Scientist: The target is an SLH domain-containing protein from Eubacteriales: MLYEKTTDKTPAPVSPNPFTDTTNPRILKAFALGITQGTSATTFTPNKLINRQECATMLFRTIKAIAPSADYSIAGVPDFPDQKDIDSWAAESTKYMSKLGIIKGDDKGYFMPKATTTGQEASGYGTATREAALLMSVRTYDAI

The starting minibinder is: MKKSKEEIIEIFAYVHAVLEARVDKPDKEDPFEKEYTEKEKRIVKKYKKNFTPEQLKELLKKL

A model of the two together, with the target as the first chain:
């Protein structure tokens, strides 16, 4: 495995590593930038599936890390039909990412932020798929 | 202070590492697939099974 270059101007991985369950330097660099927060003060929890509102929030933090002085207004963005299912901490990021066309709702405008019932959880409702995550990353890069 | 294209692409490799640890397997159907553009469908087809940080960086360099 090639060592990451020392001339990289992005931040070093956070040190000391706060997580007991990952040593991945790219994850620790994402943490140092404020892009990910893990699942607790000491856990990242690999393999815990990300939901769509968490994905929106992480990508919103990514844009802010890259372009901190940009205009992040969401004035005039209407509530989604399922606004009540979007947690308050995700309300800004979901609207902003939808405004930019990075994370699109279904054909009726529903955001589908997370599962709220056991049946939805079993069906994967609100979970970010691998192909959706790829496209959301591409769309985010294009928007910057 | 503006970040260079290279710095931005590296940051997306960090995002990718987080997402790869947390997304559904590649054989699960995405409910929003009908909303993909033709370009997006080609990207998904090419990278669906092999989504590494290096592949993402190569893709973004070509955009």
């Amino acid at each position: 495995m090639l060592y990451e270059k020392t001339t990289d101007k992005t931040p070093a991985p956070v040190s000391p590593n706060p997580f007991t369950d990952t040593t991945n330097p790219r994850i620790l660099k994402a943490f140092a930038l404020g892009i990910t927060q893990g699942t607790s003060a000491t856990t990242f929890t690999p393999n815990k599936l990300i939901n769509r509102q968490e994905c929106a929030t992480m990508l919103f933090r990514t844009i802010k890390a890259i372009a901190p002085s940009a205009d992040y207004s969401i004035a005039g963005v209407p509530d989604f039909p399922d606004q009540k299912d979007i947690d308050s901490w995700a309300a800004e990021s979901t609207k902003y990412m939808s405004k930019l066309g990075i994370i699109k709702g279904d054909d009726k405008g529903y955001f589908m932020p997370k599962a709220t019932t056991t049946g939805q959880e079993a069906s994967g409702y609100g979970t970010a798929t691998r192909e959706a995550a790829l496209l959301m990353s591409v769309r985010t890069y294009d928007a910057i | 202070m503006k970040k260079s294209k290279e710095e931005i692409i590296e940051i997306f490799a960090y995002v990718h590492a987080v997402l790869e640890a947390r997304v559904d397997k590649p054989d699960k159907e995405d409910p929003f697939e009908k909303e993909y553009t033709e370009k997006e469908k080609r990207i998904v087809k090419k990278y669906k099974k092999n989504f590494t940080p290096e592949q993402l960086k190569e893709l973004l360099k070509k955009l």

Colleague: Every structure and change in binding here is a computational prediction, not a measurement.

Scientist: What does Lys5→Arg + Val18→Phe + Lys49→Glu do to the binder?

Colleague: It ranks far worse than the start, our baseline. Binder Val18 nestles against target Ile27, Thr36, Phe44 and Met58. Phenylalanine trades Ile27 for Ile50, and nearby binder residues lose packing, suggesting the ring is too bulky. Binder Arg5 gains a hydrogen bond to target Tyr141, while position 49 stays peripheral.

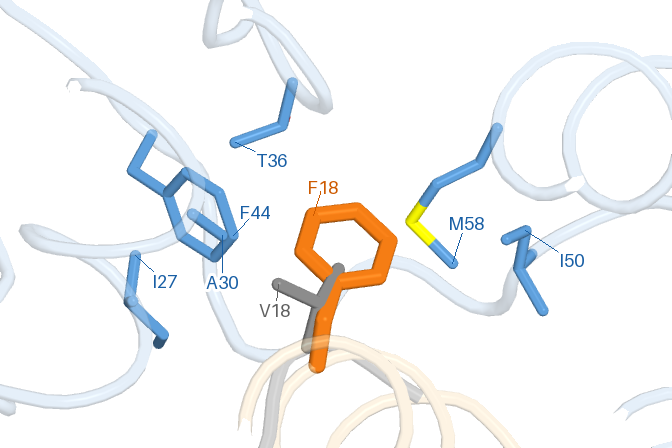
Val18→Phe, with the old side chain gray, the new orange, and target residues including Ile27, Phe44 and Met58 blue. Dashes in these pictures mark polar contacts in a single prediction; a bond that most other predictions lack is treated as absent in the text.

Scientist: And Ile8→Leu + Ala13→Phe + Arg22→Met?

Colleague: Predicted affinity is far lower, with no reliable placement of the binder. In the baseline, Ile8 touches target Ile66 and Tyr141, Ala13 meets target Arg26, and Arg22 hydrogen-bonds to the target backbone at Phe44 and Thr45. Methionine's side chain cannot donate those bonds, which may contribute.

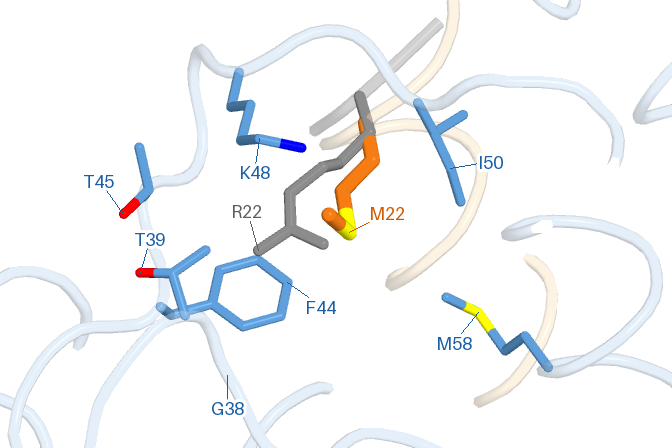
Arg22→Met beside target Phe44, Thr45 and Ile50.

Scientist: How about Val18→Ile + Asp24→Glu + Glu40→Lys?

Colleague: It ranks far worse, and its contacts are too uncertain to read. Glu40, in the binder's second helix, forms a salt bridge with target Arg139 in the baseline, so lysine plausibly turns attraction into repulsion.

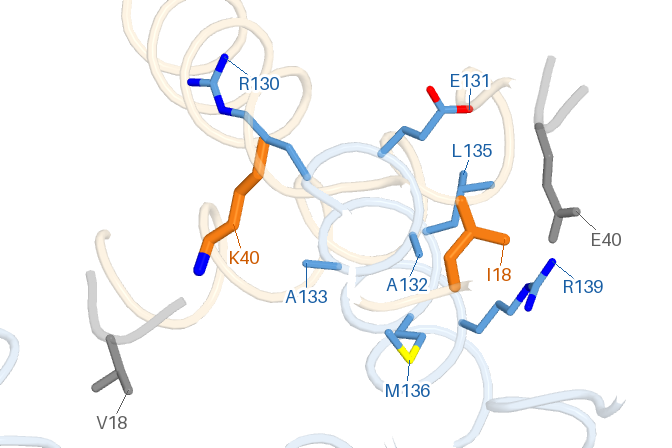
Val18→Ile + Glu40→Lys overlaid on the baseline pose, with target Leu135 and Arg139.

Scientist: What comes of Glu29→Gln + Pro31→Ser + Val44→Gln?

Colleague: Much lower predicted affinity, without a dependable structure. Binder Val44 normally rests against target Glu131 and Leu135, where longer, polar glutamine may fit poorly. The other positions only graze target Thr129, though removing proline could loosen the binder's loop.

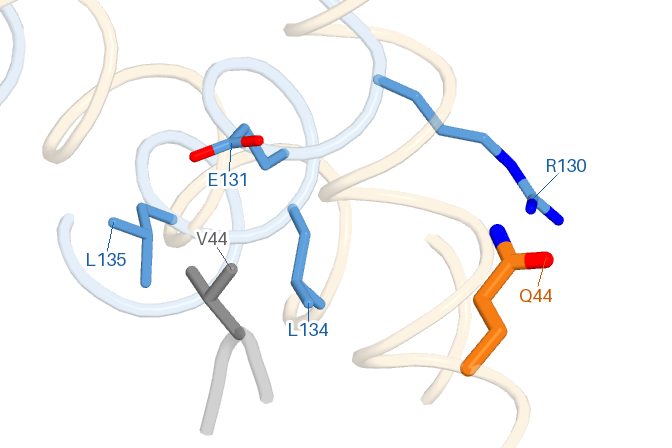
Val44→Gln overlaid on the baseline pose, with target Glu131 and Leu135.

Scientist: And Lys3→Tyr + Glu6→Lys + Ala13→Gly?

Colleague: This ranks better and becomes the baseline. Near the binder's N-terminus, Tyr3 keeps the contact with target Ile66 and adds Lys9, perhaps because its ring offers a broader surface. Binder Gly13 largely withdraws from target Arg26, and position 6 has no lasting contact either way. No substitution can be credited alone.

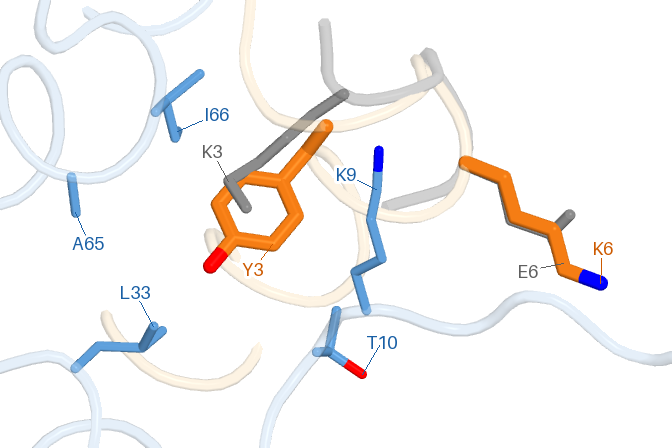
Lys3→Tyr + Glu6→Lys, with target Lys9 and Ile66.

Scientist: What about Glu7→Lys + Val23→Phe + Lys28→Asn?

Colleague: The modelled interface deteriorates sharply. Binder position 7 loses its hydrogen bond to target Lys9's backbone, while 28 remains marginal. Phenylalanine reaches beyond target Arg130 to Thr129 and Ala133, but binder Arg22 loses its backbone pairing with target Ile50, so the ring may displace the loop.

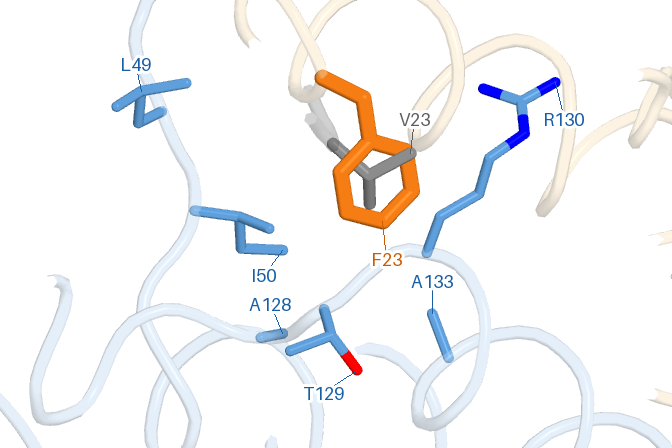
Val23→Phe near target Thr129, Arg130 and Ala133.

Scientist: How does Ala21→Val + Phe32→Glu + Glu35→Tyr fare?

Colleague: Predicted affinity is higher, and all three carry forward. In the binder's loop, Phe32 lies against target Arg52 and Met112. Glutamate instead forms salt bridges with target Arg52 and Arg139 and hydrogen-bonds to the backbone of Lys104 and Gly105, apparently suiting this positive patch. Binder Tyr35 newly engages target Lys104, Asp106 and Asp107, while position 21 shifts from target Phe44 to Pro46.

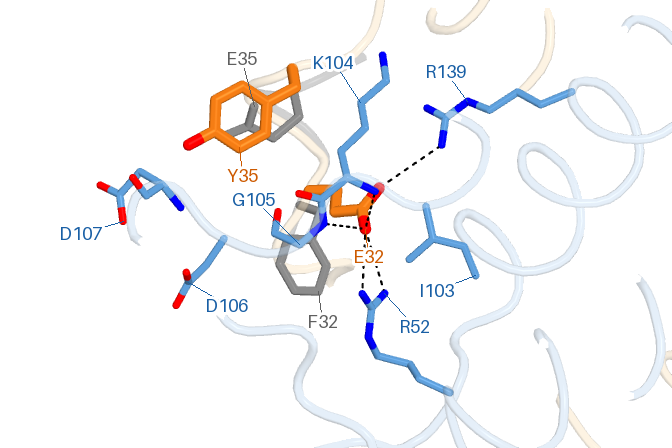
Phe32→Glu + Glu35→Tyr, with target Arg52, Lys104, Asp107 and Arg139.

Scientist: And Tyr14→Phe + Pro31→Gln + Lys48→Gly?

Colleague: That ranks worse. Binder Phe14 keeps the ring's packing but loses the hydrogen bond to target Thr10, and position 31 still meets target Met112. Glycine removes binder Lys48's salt bridge with target Glu131 and may also weaken the second helix.

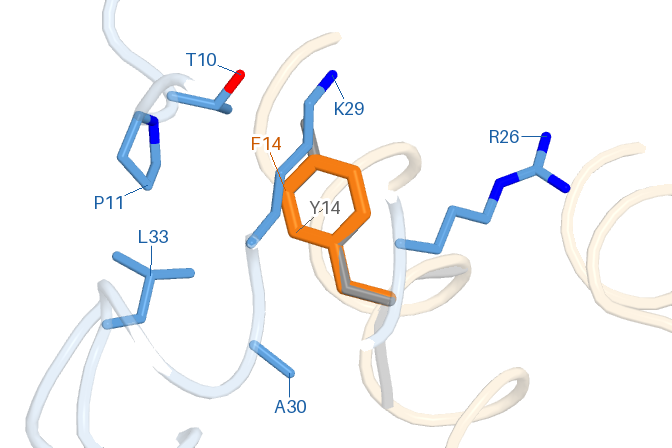
Tyr14→Phe near target Thr10, Arg26 and Leu33.

Scientist: What happens with Phe12→Tyr + Val23→Asp + Glu33→His?

Colleague: Predicted affinity falls steeply, despite new hydrogen bonds from binder Tyr12 to target Tyr141's backbone and from binder His33 to target Glu131. Aspartate gives up most of valine's packing along target Ala128, Thr129, Arg130 and Ala133. That may be costly, as may a hydroxyl in binder Phe12's largely hydrophobic pocket.

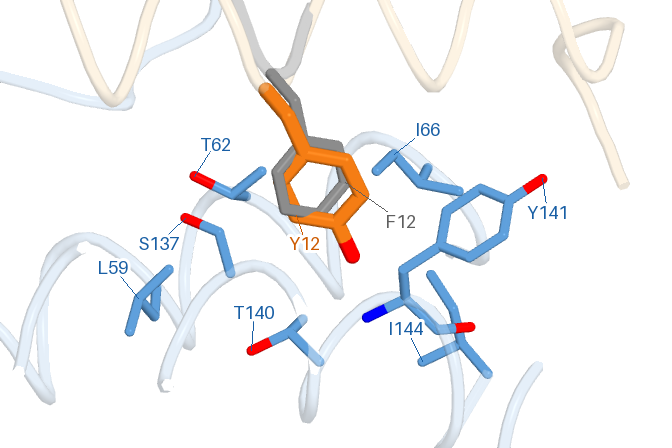
Phe12→Tyr among target Ile66, Tyr141 and Ile144.

Scientist: And Ser4→Val + Tyr14→Phe + Val23→Gln?

Colleague: The modelled interface deteriorates. Of valine's target partners, binder Gln23 retains only Arg130, again suggesting that a compact, nonpolar residue fits here. The hydrogen bond from position 14 to target Thr10 also goes, and binder position 4 stays out of contact.

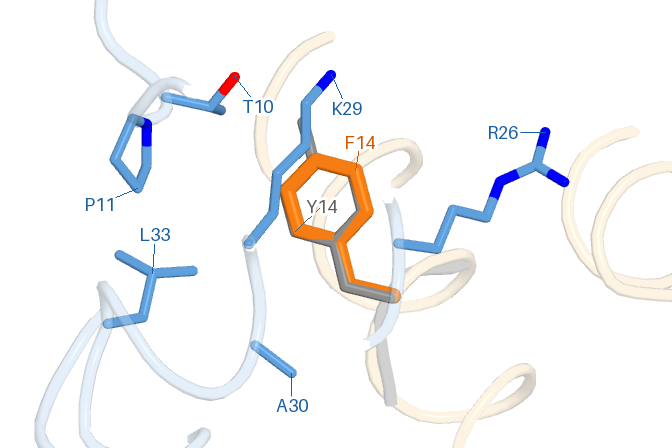
Tyr14→Phe beside target Thr10, Lys29 and Ala30.

Scientist: What does the trial of Glu7→Val + Tyr14→Phe + Val18→Ile give?

Colleague: Essentially a tie, so the baseline stays. Binder Phe14 and Ile18 preserve their packing partners. Val7 loses a hydrogen bond to target Lys9 but removes a negative charge beside target Asp8. Effects could cancel, yet this suggests that neither Phe14 nor Ile18 alone explains the earlier setbacks.

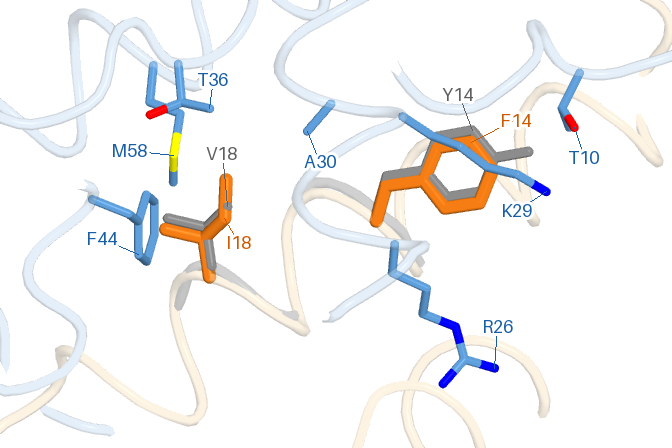
Tyr14→Phe + Val18→Ile, with target Thr10, Phe44 and Met58.

Scientist: How about Glu7→Asp + Ile11→Lys + Asp24→Glu?

Colleague: It ranks worse. The binder's shorter Asp7 only brushes target Lys9, and Lys11 brings charge against hydrophobic target Leu33 and Ile66, where isoleucine seems better suited. Either could outweigh binder Glu24's added contacts with target Leu49 and Ala128.

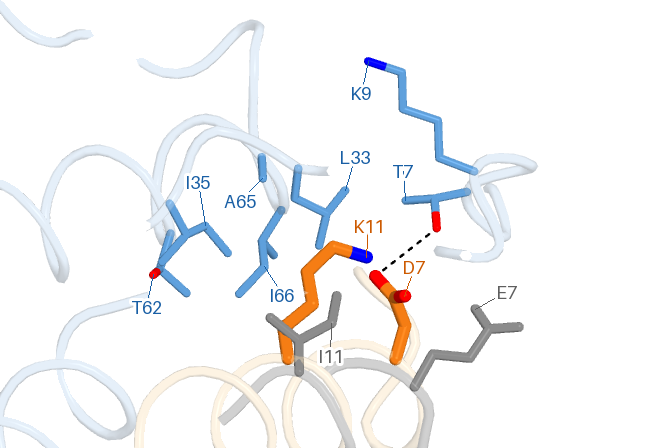
Ile11→Lys + Glu7→Asp, with target Lys9, Leu33 and Ile66.

Scientist: And Tyr14→Ser + Glu32→Phe + Tyr47→Phe?

Colleague: Predicted affinity is lower. Restoring binder Phe32 sacrifices the salt bridges to target Arg52 and Arg139, while little Ser14 no longer reaches target Thr10, Lys29 or Leu33. Both losses plausibly matter. Binder position 47 keeps its contact with target Leu134.

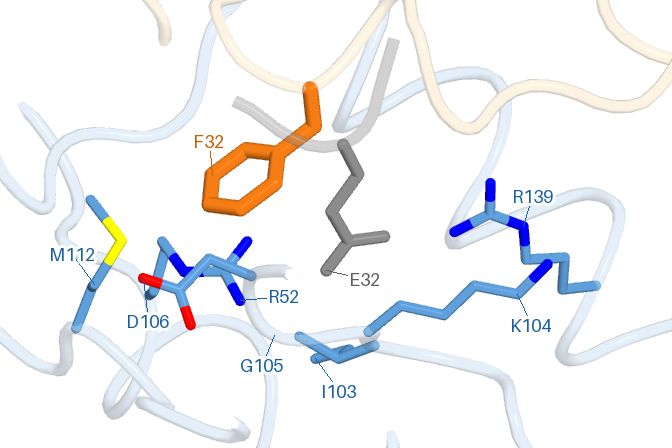
Glu32→Phe near target Arg52, Met112 and Arg139.

Scientist: What about Val15→Ala + Arg22→Lys + Pro26→Ser?

Colleague: The modelled interface improves, making this the baseline. At the end of the binder's first helix, Lys22 hydrogen-bonds to the target backbone at Phe44 and Thr45, whereas the preceding baseline's arginine bonds only to Phe44; backbone pairing with target Ile50 persists. Binder Ala15 retreats from target Ile35, Met58 and Thr62, and binder Ser26 has no stable partner, so their contacts don't explain the gain.

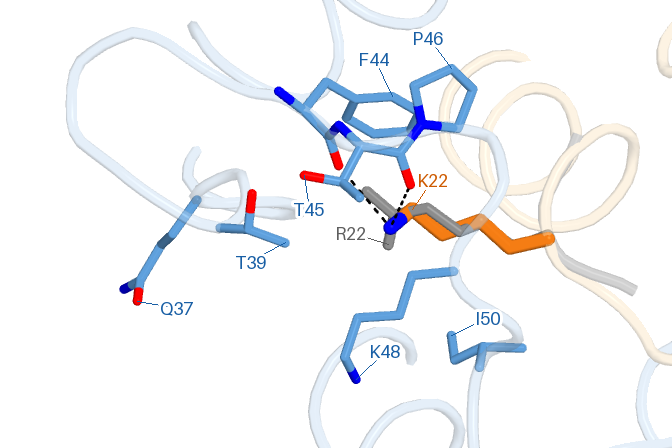
Arg22→Lys beside target Phe44, Thr45 and Ile50.

Scientist: And Lys22→Arg + Glu32→Arg + Tyr36→Trp?

Colleague: This trial ranks worse. Binder Arg22 drops the bond to target Thr45, and binder Trp36 loses tyrosine's hydrogen bond to target Glu131. Binder Arg32 finds new backbone partners but replaces the salt bridges with a positive charge beside target Arg52, probably an unfavorable exchange.

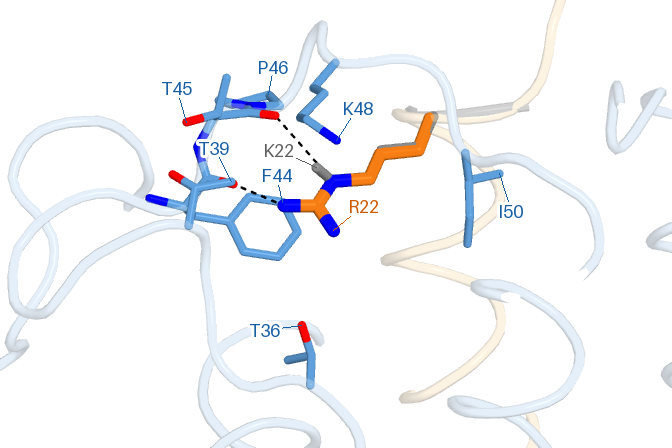
Lys22→Arg near target Phe44, Thr45 and Lys48.

Scientist: How does Lys22→Phe + Asp30→His + Glu40→Val do?

Colleague: Far worse in the ranking, and no trustworthy complex emerges. Phenylalanine cannot reproduce lysine's side-chain hydrogen bonds, nor valine the salt bridge to target Arg139, so both are suspects. The effect of replacing binder Asp30, beside target Glu131 and Ala132, is unclear.

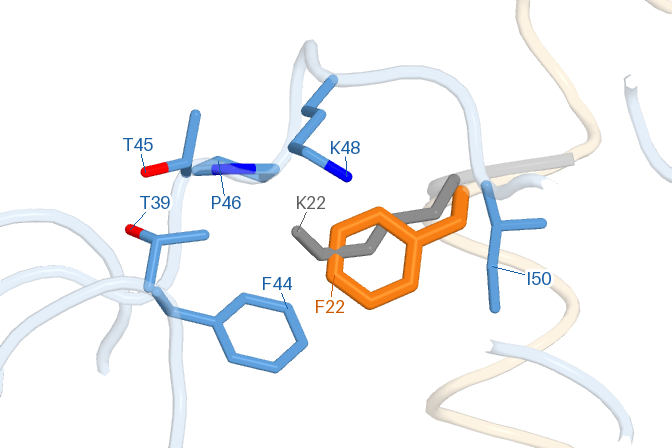
Lys22→Phe, with target Phe44, Thr45 and Ile50.

Scientist: Which design ranks best overall?

Colleague: The one carrying Lys3→Tyr + Glu6→Lys + Ala13→Gly, then Ala21→Val + Phe32→Glu + Glu35→Tyr, then Val15→Ala + Arg22→Lys + Pro26→Ser. Its predicted affinity is far higher than the start's, and its modelled interface is confident: MKYSKKEIIEIFGYAHAVLEVKVDKSDKEDPEEKYYTEKEKRIVKKYKKNFTPEQLKELLKKL

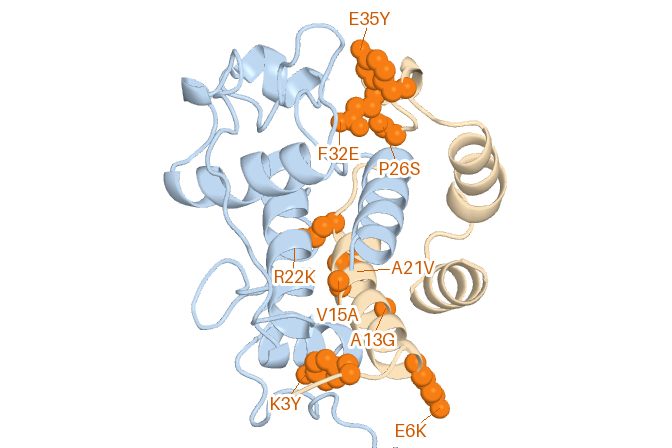
The final complex, with the target pale blue, the binder pale orange and side chains differing from the start as orange spheres.

Scientist: So what does this target want from a binder?

Colleague: The substitutions come in groups, so individual preferences are inferences. The predictions favor a hydrophobic face on the binder's first helix: Ile8, Ile11 and Phe12 around target Ile66, an aromatic ring at 14, and valine or isoleucine at 18. Binder Tyr3 extends that face, while Ile43 and Val44 in the second helix cover target Leu135.

They also favor well-placed polar groups on the binder: Lys22 bonding to the target backbone, Glu32 pairing with target Arg52 and Arg139, Glu40 sharing that Arg139, and Tyr35 and Tyr36 bonding to target Asp107 and Glu131, respectively.

They disfavor designs with a bulky ring at binder position 18, charge at 11, nonpolar residues at 22, aromatic or polar replacements for Val23, or no acid at 32 or 40.